Side chains at the interface of a minibinder for a probable L-asparaginase

The target was the probable L-asparaginase (ansA) of Deinococcus radiodurans.

Target sequence: MPASLPRLALIHTGGTIASRPSPDGRGLTPQTPPALPGLEGVQVSEHQPFNLPSPHVTPAHMQQLAHLIEQLAGGHDAVVVTHGTDTLEETAFFLHLCLPAGLPVVLTGSMRHAEEVSWDGPGNLLDAAQVALCPQTAGRGPLVVFGGDIFDARTVTKVHTSAVDAFGGYPGPIGRIDRTAAGPQVHYFARPEPRPTFRPVTLERRVEILYAYAGWQGEGYAGALERADGLVIAALGTGNLPPELLPLIAATDKPVVLATRTHAGPILPVYGYAGGGATLVEAGAIPASFLNAHKARLLLLVLLNLGASREDIRRVFTQGVF

Starting binder sequence: SDETLERLIEKAVRLIWEASWLIYEALELLEKGDPQTAIKMLQEALDTAQDALQDAERAISEAEELGNPELVREAKKLIEYAEWLVDQAQELLEEARQRLE

Predicted structure:
């Protein structure tokens, strides 16, 4: 018996992978966590800090999960987290921000439940475990594994409501796991990069998101700004807004971060008309780099809870130090 | 006074942030193959985190004397984070020094 078997922590949090049709016929409800398909020569411990559909997961739950992973790090070689798919990408990004990169952490879920034909839970779970235990995974921080693709937590997003291959993002996966005659193989397309670790003690600050649309004149802006310590705006295209927003952004010292409502691509503040991205950045808005609005919100939330100044926040977002 | 104590807590927060930046810059230097400069930055990060810890510990003592339990709670949160930064800086210092060997 080898004295040094790999030790995997399997953490269940809920989602379709842990759901079944309710007895009353009203739809899926959280149930028993899924069983990990057998792995030879691996010691598995199981944990369930909560059992929630992903729309019920909050940043406080994400912080609870981060603390559990820190507690498990000394006794394990890797962590797999099962999670519902609607907010999985937010939990992955939160863990990316708040955990050191050393311990492999892989998140996954399923689009189908156990009673569906060809349900994807067992395959995703096995793939996640094999990726997490792969030596090349060390130092990459939290990853999302879904449908054989390996995604960076910063860029992964759910791009389809119902397809089994629901996860994508720009620029795409950073690796794959494939099956061969010699067994599963993990391939990465990029090397790990160093990044800071942010570790807020509390998450009591408030960040709200506003969504720009054709004809928006800033409805809701004043109220959101009053309630919040910072705002994210899902802006148009490369970071443009209607002209009414320009003086409103200029008038506040609170951080206002520009993300895009566009599916992919960075904020590029190049337009000089009133409300064009160049004018907004000149007025003090902070470009979100490649982050979508809800990831930009999590980053801003974390930074505000660390007491970061507006200039520190701008530095992190614009230099991509995350 | 409560105002003076709040400034001490704010100083501790600023020092924590500075230590975090120094750790990140040291990681960049390690990636670029400059462990000697990274060690200097990590030592500064360690010293800065230890200063934050001392300020937070003073803040707890003063908050208890003034009977301000909210500021005691704030300072306890900062102690936890400063201790974590001390541990991270120490761990990275050991790793960086091993790269010189």
């Amino acid at each position: 018996m080898p004295a040094s078997l790999p030790r995997l922590a399997l953490i269940h949090t809920g989602g379709t992978i842990a759901s079944r049709p309710s007895p009353d016929g009203r739809g899926l409800t959280p149930q028993t966590p899924p069983a990990l398909p057998g792995l030879e020569g691996v010691q598995v411990s199981e944990h369930q800090p909560f059992n929630l559909p992903s729309p019920h997961v909050t940043p406080a739950h994400m912080q609870q999960l981060a603390h559990l992973i820190e507690q498990l790090a000394g006794g394990h070689d890797a962590v797999v987290v099962t999670h519902g798919t609607d907010t999985l990408e937010e939990t992955a990004f939160f863990l990316h921000l708040c955990l050191p990169a050393g311990l492999p952490v892989v998140l996954t879920g399923s689009m189908r439940h156990a009673e569906e034909v060809s349900w994807d839970g067992p395959g995703n779970l096995l793939d996640a475990a094999q990726v997490a235990l792969c030596p090349q995974t060390a130092g990459r921080g939290p990853l999302v594994v879904f449908g054989g693709d390996i995604f960076d937590a910063r860029t992964v997003t759910k791009v389809h409501t119902s397809a089994v291959d629901a996860f994508g993002g720009y620029p795409g996966p950073i690796g794959r796991i494939d099956r061969t005659a010699a067994g599963p193989q993990v391939h990465y397309f990029a090397r790990p990069e160093p990044r800071p670790t942010f570790r807020p003690v509390t998450l009591e600050r408030r960040v709200e998101i506003l969504y720009a649309y054709a004809g928006w004149q800033g409805e809701g802006y004043a109220g959101a700004l009053e309630r919040a310590d910072g705002l994210v705006i899902a802006a148009l295209g490369t970071g443009n807004l209607p002209p009414e927003l320009l003086p409103l952004i200029a008038a506040t010292d609170k951080p206002v971060v520009l993300a895009t409502r566009t599916h992919a691509g960075p904020i590029l503040p190049v337009y000089g008309y009133a409300g064009g991205g160049a004018t907004l950045v000149e007025a003090g808005a902070i470009p979100a780099s490649f982050l979508n609005a809800h990831k930009a919100r999590l980053l801003l939330l974390v930074l505000l809870n660390l007491g970061a100044s507006r200039e520190d926040i701008r530095r992190v977002f614009t230099q991509g130090v995350f | 006074s409560d105002e003076t104590l709040e400034r001490l807590i704010e100083k501790a927060v600023r020092l924590i942030w500075e230590a975090s930046w120094l750790i990140y810059e040291a990681l960049e230097l390690l990636e670029k193959g400059d462990p000697q400069t990274a060690i200097k930055m990590l030592q500064e990060a360690l010293d800065t985190a230890q200063d934050a810890l001392q300020d937070a510990e003073r803040a707890i003592s003063e908050a208890e004397e003034l009977g301000n339990p909210e500021l005691v709670r704030e300072a306890k949160k900062l102690i936890e984070y400063a201790e974590w930064l001390v541990d991270q800086a120490q761990e990275l210092l050991e790793e960086a020094r091993q790269r010189l060997e």

All structures and binding changes here came from a computer prediction of each variant's interface, not from measurement.

The first trial made W21->L/E80->Q in the binder. W21, on helix 1, lay against the target's R315, V316 and V321, while E80, on helix 3, grazed its V201. With both mutations present, the binder's predicted hold loosened. The variant could not be placed reliably on the target. Losing the aromatic ring was a plausible cause, but neither mutation was tested alone.

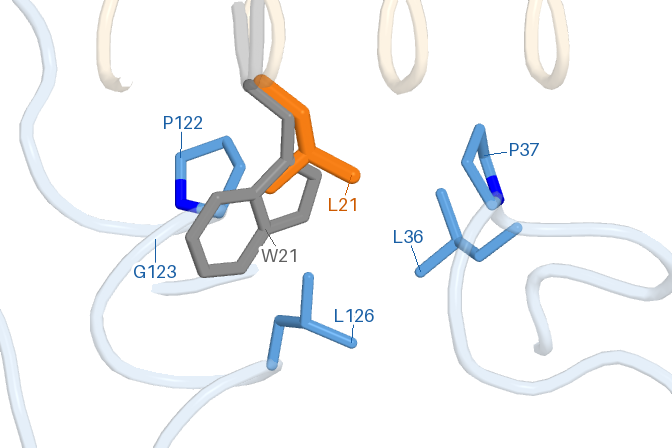
W21->L, with the old binder overlaid on the new pose, the old side chain gray, the new one orange and target residues L36, P37, P122, G123 and L126 blue. Only one of the repeated predictions is pictured each time, with dashes for its possible hydrogen bonds; some don't hold up in repeat predictions, and the text doesn't count them.

The second trial applied V13->R/W21->F to the starting binder. V13 skimmed the target's L306 and G307, and W21 covered its R315, V316 and V321. With this pair, the modelled binder held the target more firmly, and it became the parent sequence. F21 rested against target residues D312, R315 and V316, while R13 came near the like-charged R205 of the target. The smaller ring may have fitted that helical surface better, though the credit could not be divided.

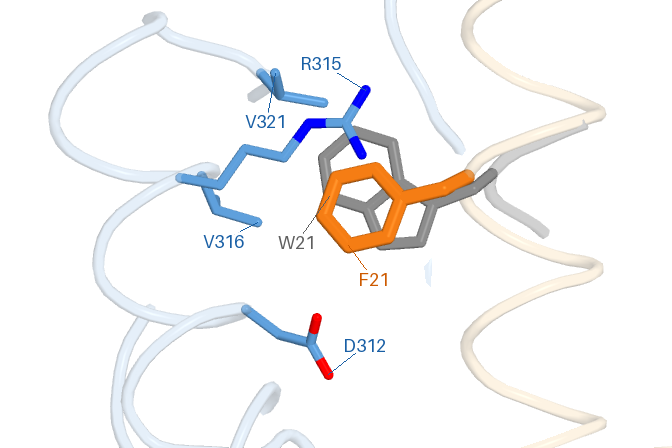
W21->F beside target residues D312, R315, V316 and V321.

Next came Y81->L on binder helix 3, where the tyrosine leaned on the target's R199 and L306. Once the binder acquired it, the complex was predicted to be far less stable. No dependable binding arrangement emerged, suggesting that leucine was a poor substitute for the broad ring lying between those side chains.

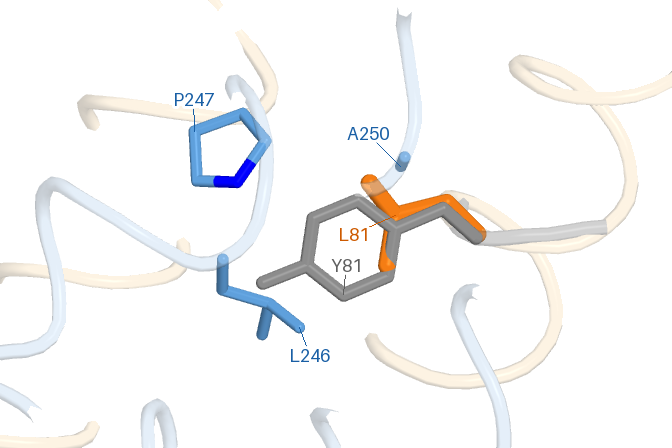
Y81->L, with the old binder overlaid on the new pose and target residues L246, P247 and A250 drawn.

The binder's E31, on helix 1, touched P194 in a target loop. As for the E31->Y variant, it was predicted to bind worse. Y31 kept that contact and hydrogen bonded to the backbone of target P192, and binder R14 gained a salt bridge to target D312. These added contacts did not explain the decline.

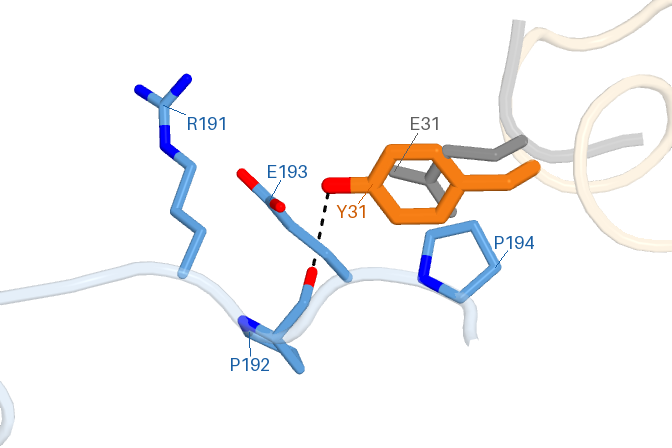
E31->Y beside target residues R191, P192, E193 and P194.

The fifth trial, E31->N, replaced the same glutamate beside target P194 with a shorter, neutral amide. When this mutation was made, computed binding was comparable, and the parent sequence was kept. N31 still met the proline, binder R14 paired with target D312, and binder E70 sat near the like-charged target E204. The glutamate's charge had apparently contributed little.

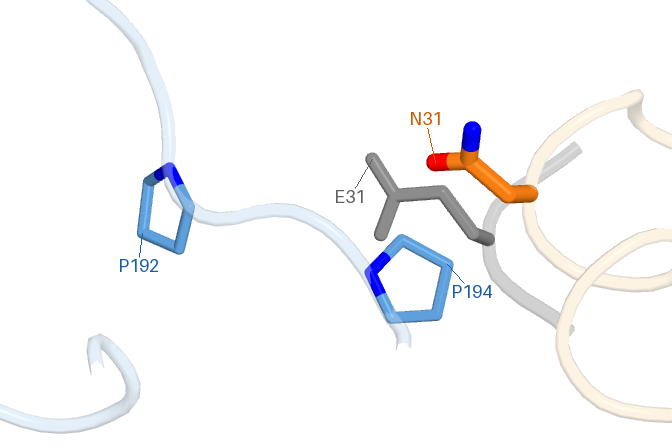
E31->N beside target residues P192 and P194.

E31->D shortened the binder side chain lying against target P194 while retaining its charge. With aspartate present, the predicted hold tightened greatly, and the mutation joined the parent sequence. D31 stayed against the proline and formed a salt bridge with target R191. Elsewhere, binder W17 gained a hydrogen bond to the backbone of target L306, and binder R73 a salt bridge to target E204. Since neither glutamate nor asparagine did as well, the position probably needed both a negative charge and a short reach to engage R191.

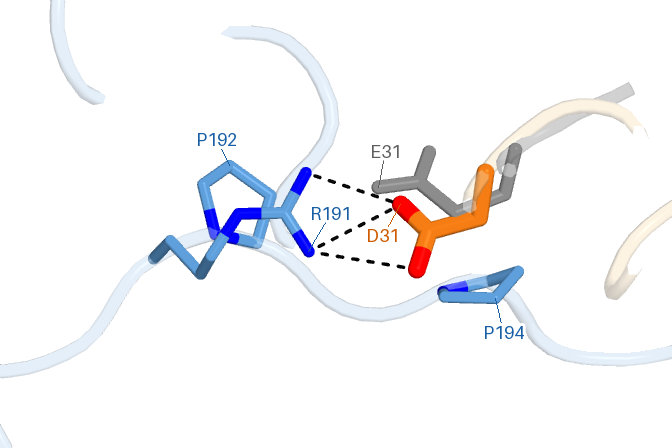
E31->D beside target residues R191, P192 and P194.

The seventh trial was W84->N on binder helix 3, where the tryptophan lay across target loop residues T197 and R199. With asparagine, the binder was predicted to hold the target far less firmly, and its placement became uncertain. A small polar group presumably could not replace the flat indole surface against the threonine and the long arginine side chain.

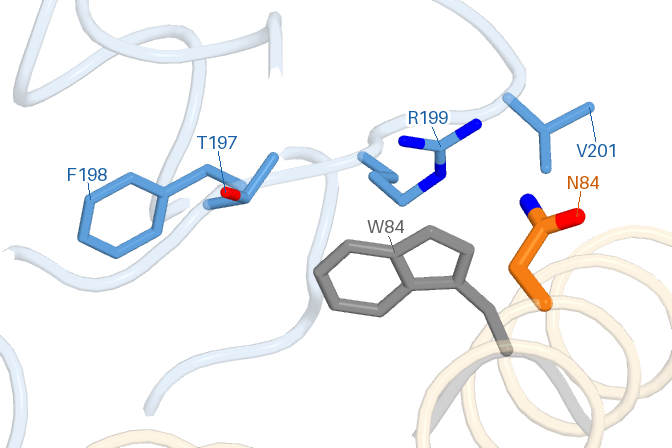
W84->N beside target residues T197, F198, R199 and V201.

Y81->H revisited the binder tyrosine, which in this parent sequence contacted target L306. With histidine acquired, the modelled complex was much less stable. H81 still touched that leucine, but the salt bridge from binder R73 to target E204 disappeared. The smaller, more polar ring may have covered the leucine less well, so aromatic character alone seemed insufficient.

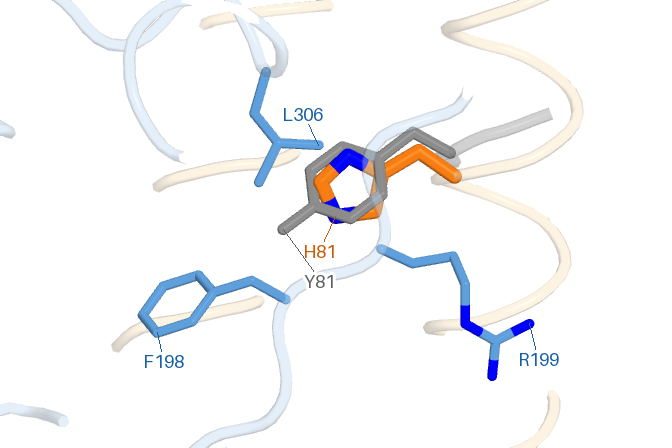
Y81->H beside target residues F198, R199 and L306.

The ninth trial made W17->L on binder helix 1. The tryptophan nestled among the target's F198, L303, L306, A308 and D312 and hydrogen bonded to the L306 backbone. The verdict on this variant was far worse predicted binding. L17 reached only F198, A308 and D312, and binder R73 and K77 lost their salt bridges to target E204. Binder R13 shifted from target G307 to L306, and binder Y24 and L27 settled against target P194. Leucine was probably too small for this largely hydrophobic site, and its side chain could donate no hydrogen bond.

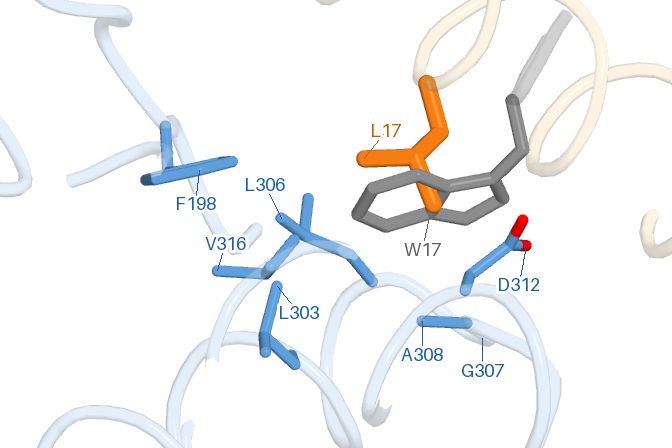
W17->L among target residues F198, L303, L306, G307, A308, D312 and V316.

Y24->G changed a binder tyrosine that rested on the target's R195, P196 and V321. When it was made, expected binding was far poorer, with no trustworthy docked position. Glycine removed the whole contacting side chain and may also have destabilized helix 1.

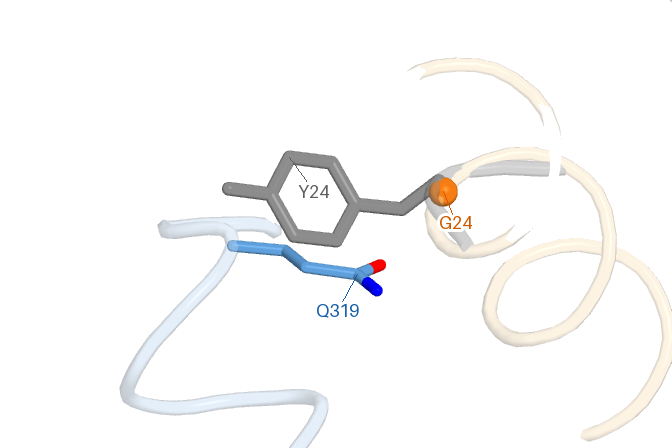
Y24->G, with the old binder overlaid on the new pose and target residue Q319 drawn.

The next trial, S20->F, altered a serine on binder helix 1 that had no consistent contact with the target. With phenylalanine present, the computed hold tightened sharply, and the mutation was carried into the parent sequence. F20 met the target's P196, F198 and V321. The ring likely filled a hydrophobic gap between binder W17 and Y24 that serine had left open.

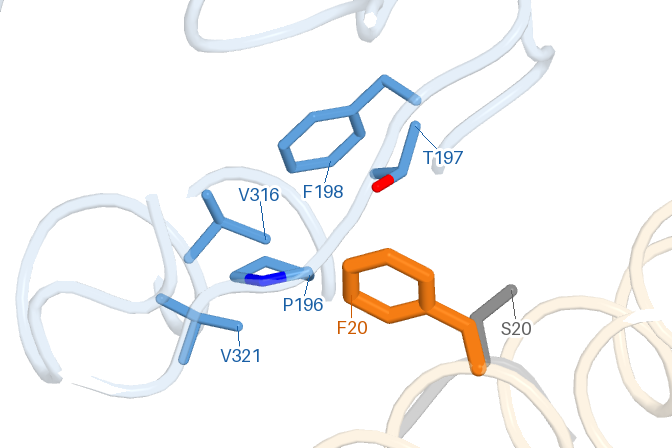
S20->F among target residues P196, T197, F198, V316 and V321.

L27->I exchanged a binder leucine that only brushed the target's P194 and R195. With isoleucine, the modelled binder held the target about as firmly, so the parent sequence stayed. I27 sat against P194, while binder R73 lost its salt bridge to target E204. Moving the branch point in such a lightly engaged side chain seemed to matter little.

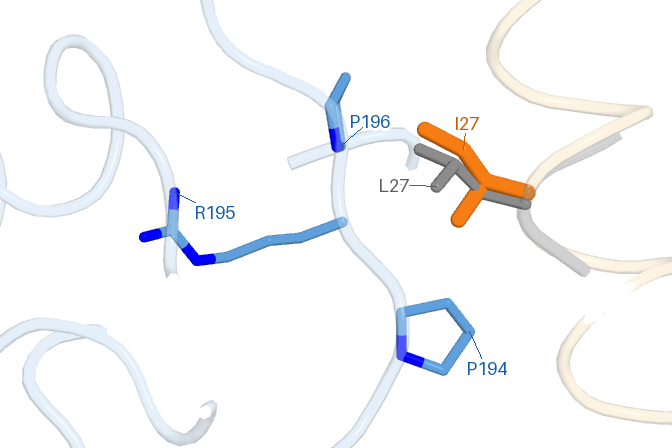
L27->I beside target residues P194, R195 and P196.

Another trial combined L27->Y/Y81->L in the binder. L27 lightly touched target P194 and R195, and Y81 lay against target R199 and L306. Given both mutations, the complex was predicted to be less stable. Y27 spread over target P194, R195 and P196, and L81 kept the tyrosine's partners. Binder I23 reached target P196, binder Y24 hydrogen bonded to the backbone of target Q319, and binder E28 formed a salt bridge with target R195. Meanwhile, the binder's W17 lost its hydrogen bond, and its F21 and D31 parted from target V321 and P194, respectively. Y81->L was the likelier culprit, having hurt on its own, although that was in an earlier parent sequence.

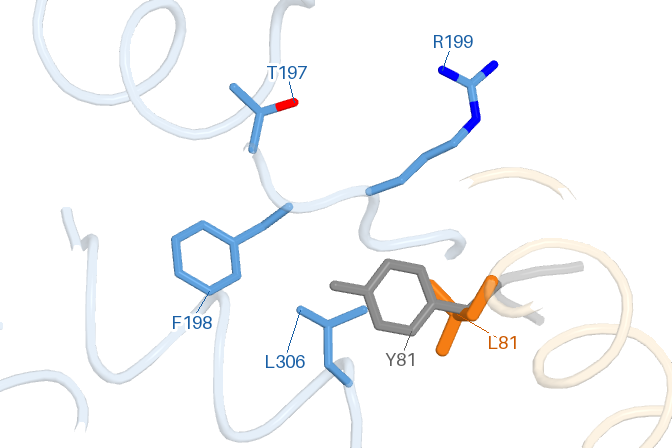
Y81->L beside target residues T197, F198, R199 and L306.

E28->W replaced a binder glutamate in glancing contact with target P194. This variant, by prediction, bound about the same and was not kept. W28 lay along target E193 and P194, and binder Y81 hydrogen bonded to the backbone of target T197, but binder R73 lost its salt bridge to target E204. The gains and the loss may have offset each other.

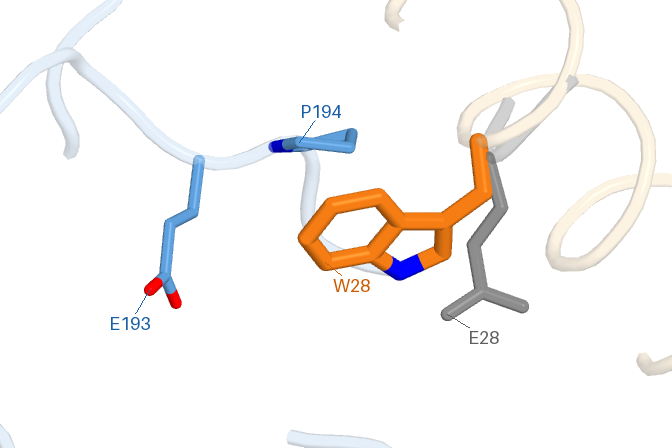
E28->W beside target residues E193 and P194.

The best design overall carried V13->R/S20->F/W21->F/E31->D and was predicted to bind far better than the starting binder.

Its sequence: SDETLERLIEKARRLIWEAFFLIYEALELLDKGDPQTAIKMLQEALDTAQDALQDAERAISEAEELGNPELVREAKKLIEYAEWLVDQAQELLEEARQRLE

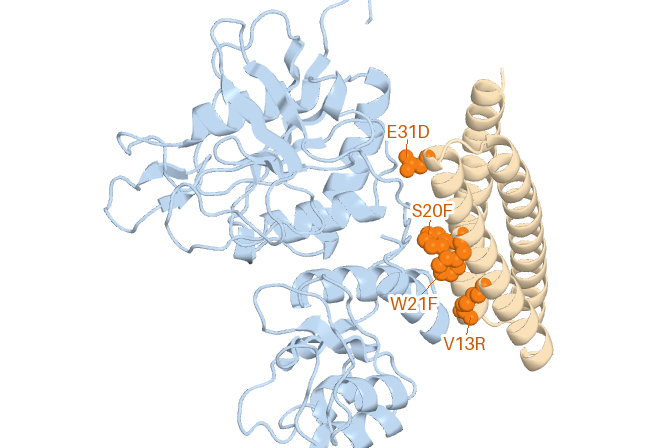
The whole final complex, with the target pale blue, the binder pale orange and the side chains that differ from the start as orange spheres.

For this target, the predictions favored an aromatic face on binder helix 1: tryptophan at 17 in the hydrophobic site around target F198, L303 and L306, phenylalanine at 20 and tyrosine at 24 against target P196 and V321, and phenylalanine at 21 over target R315 and V316. The binder's F21 and R13 were supported only as a pair. At binder position 31, they favored a short acidic side chain that could pair with target R191. On helix 3, they favored tyrosine at 81 and tryptophan at 84, flanking target R199. They argued against smaller side chains at binder positions 17, 24, 81 and 84 and against tyrosine at 31, while isoleucine at 27 or tryptophan at 28 offered no clear benefit.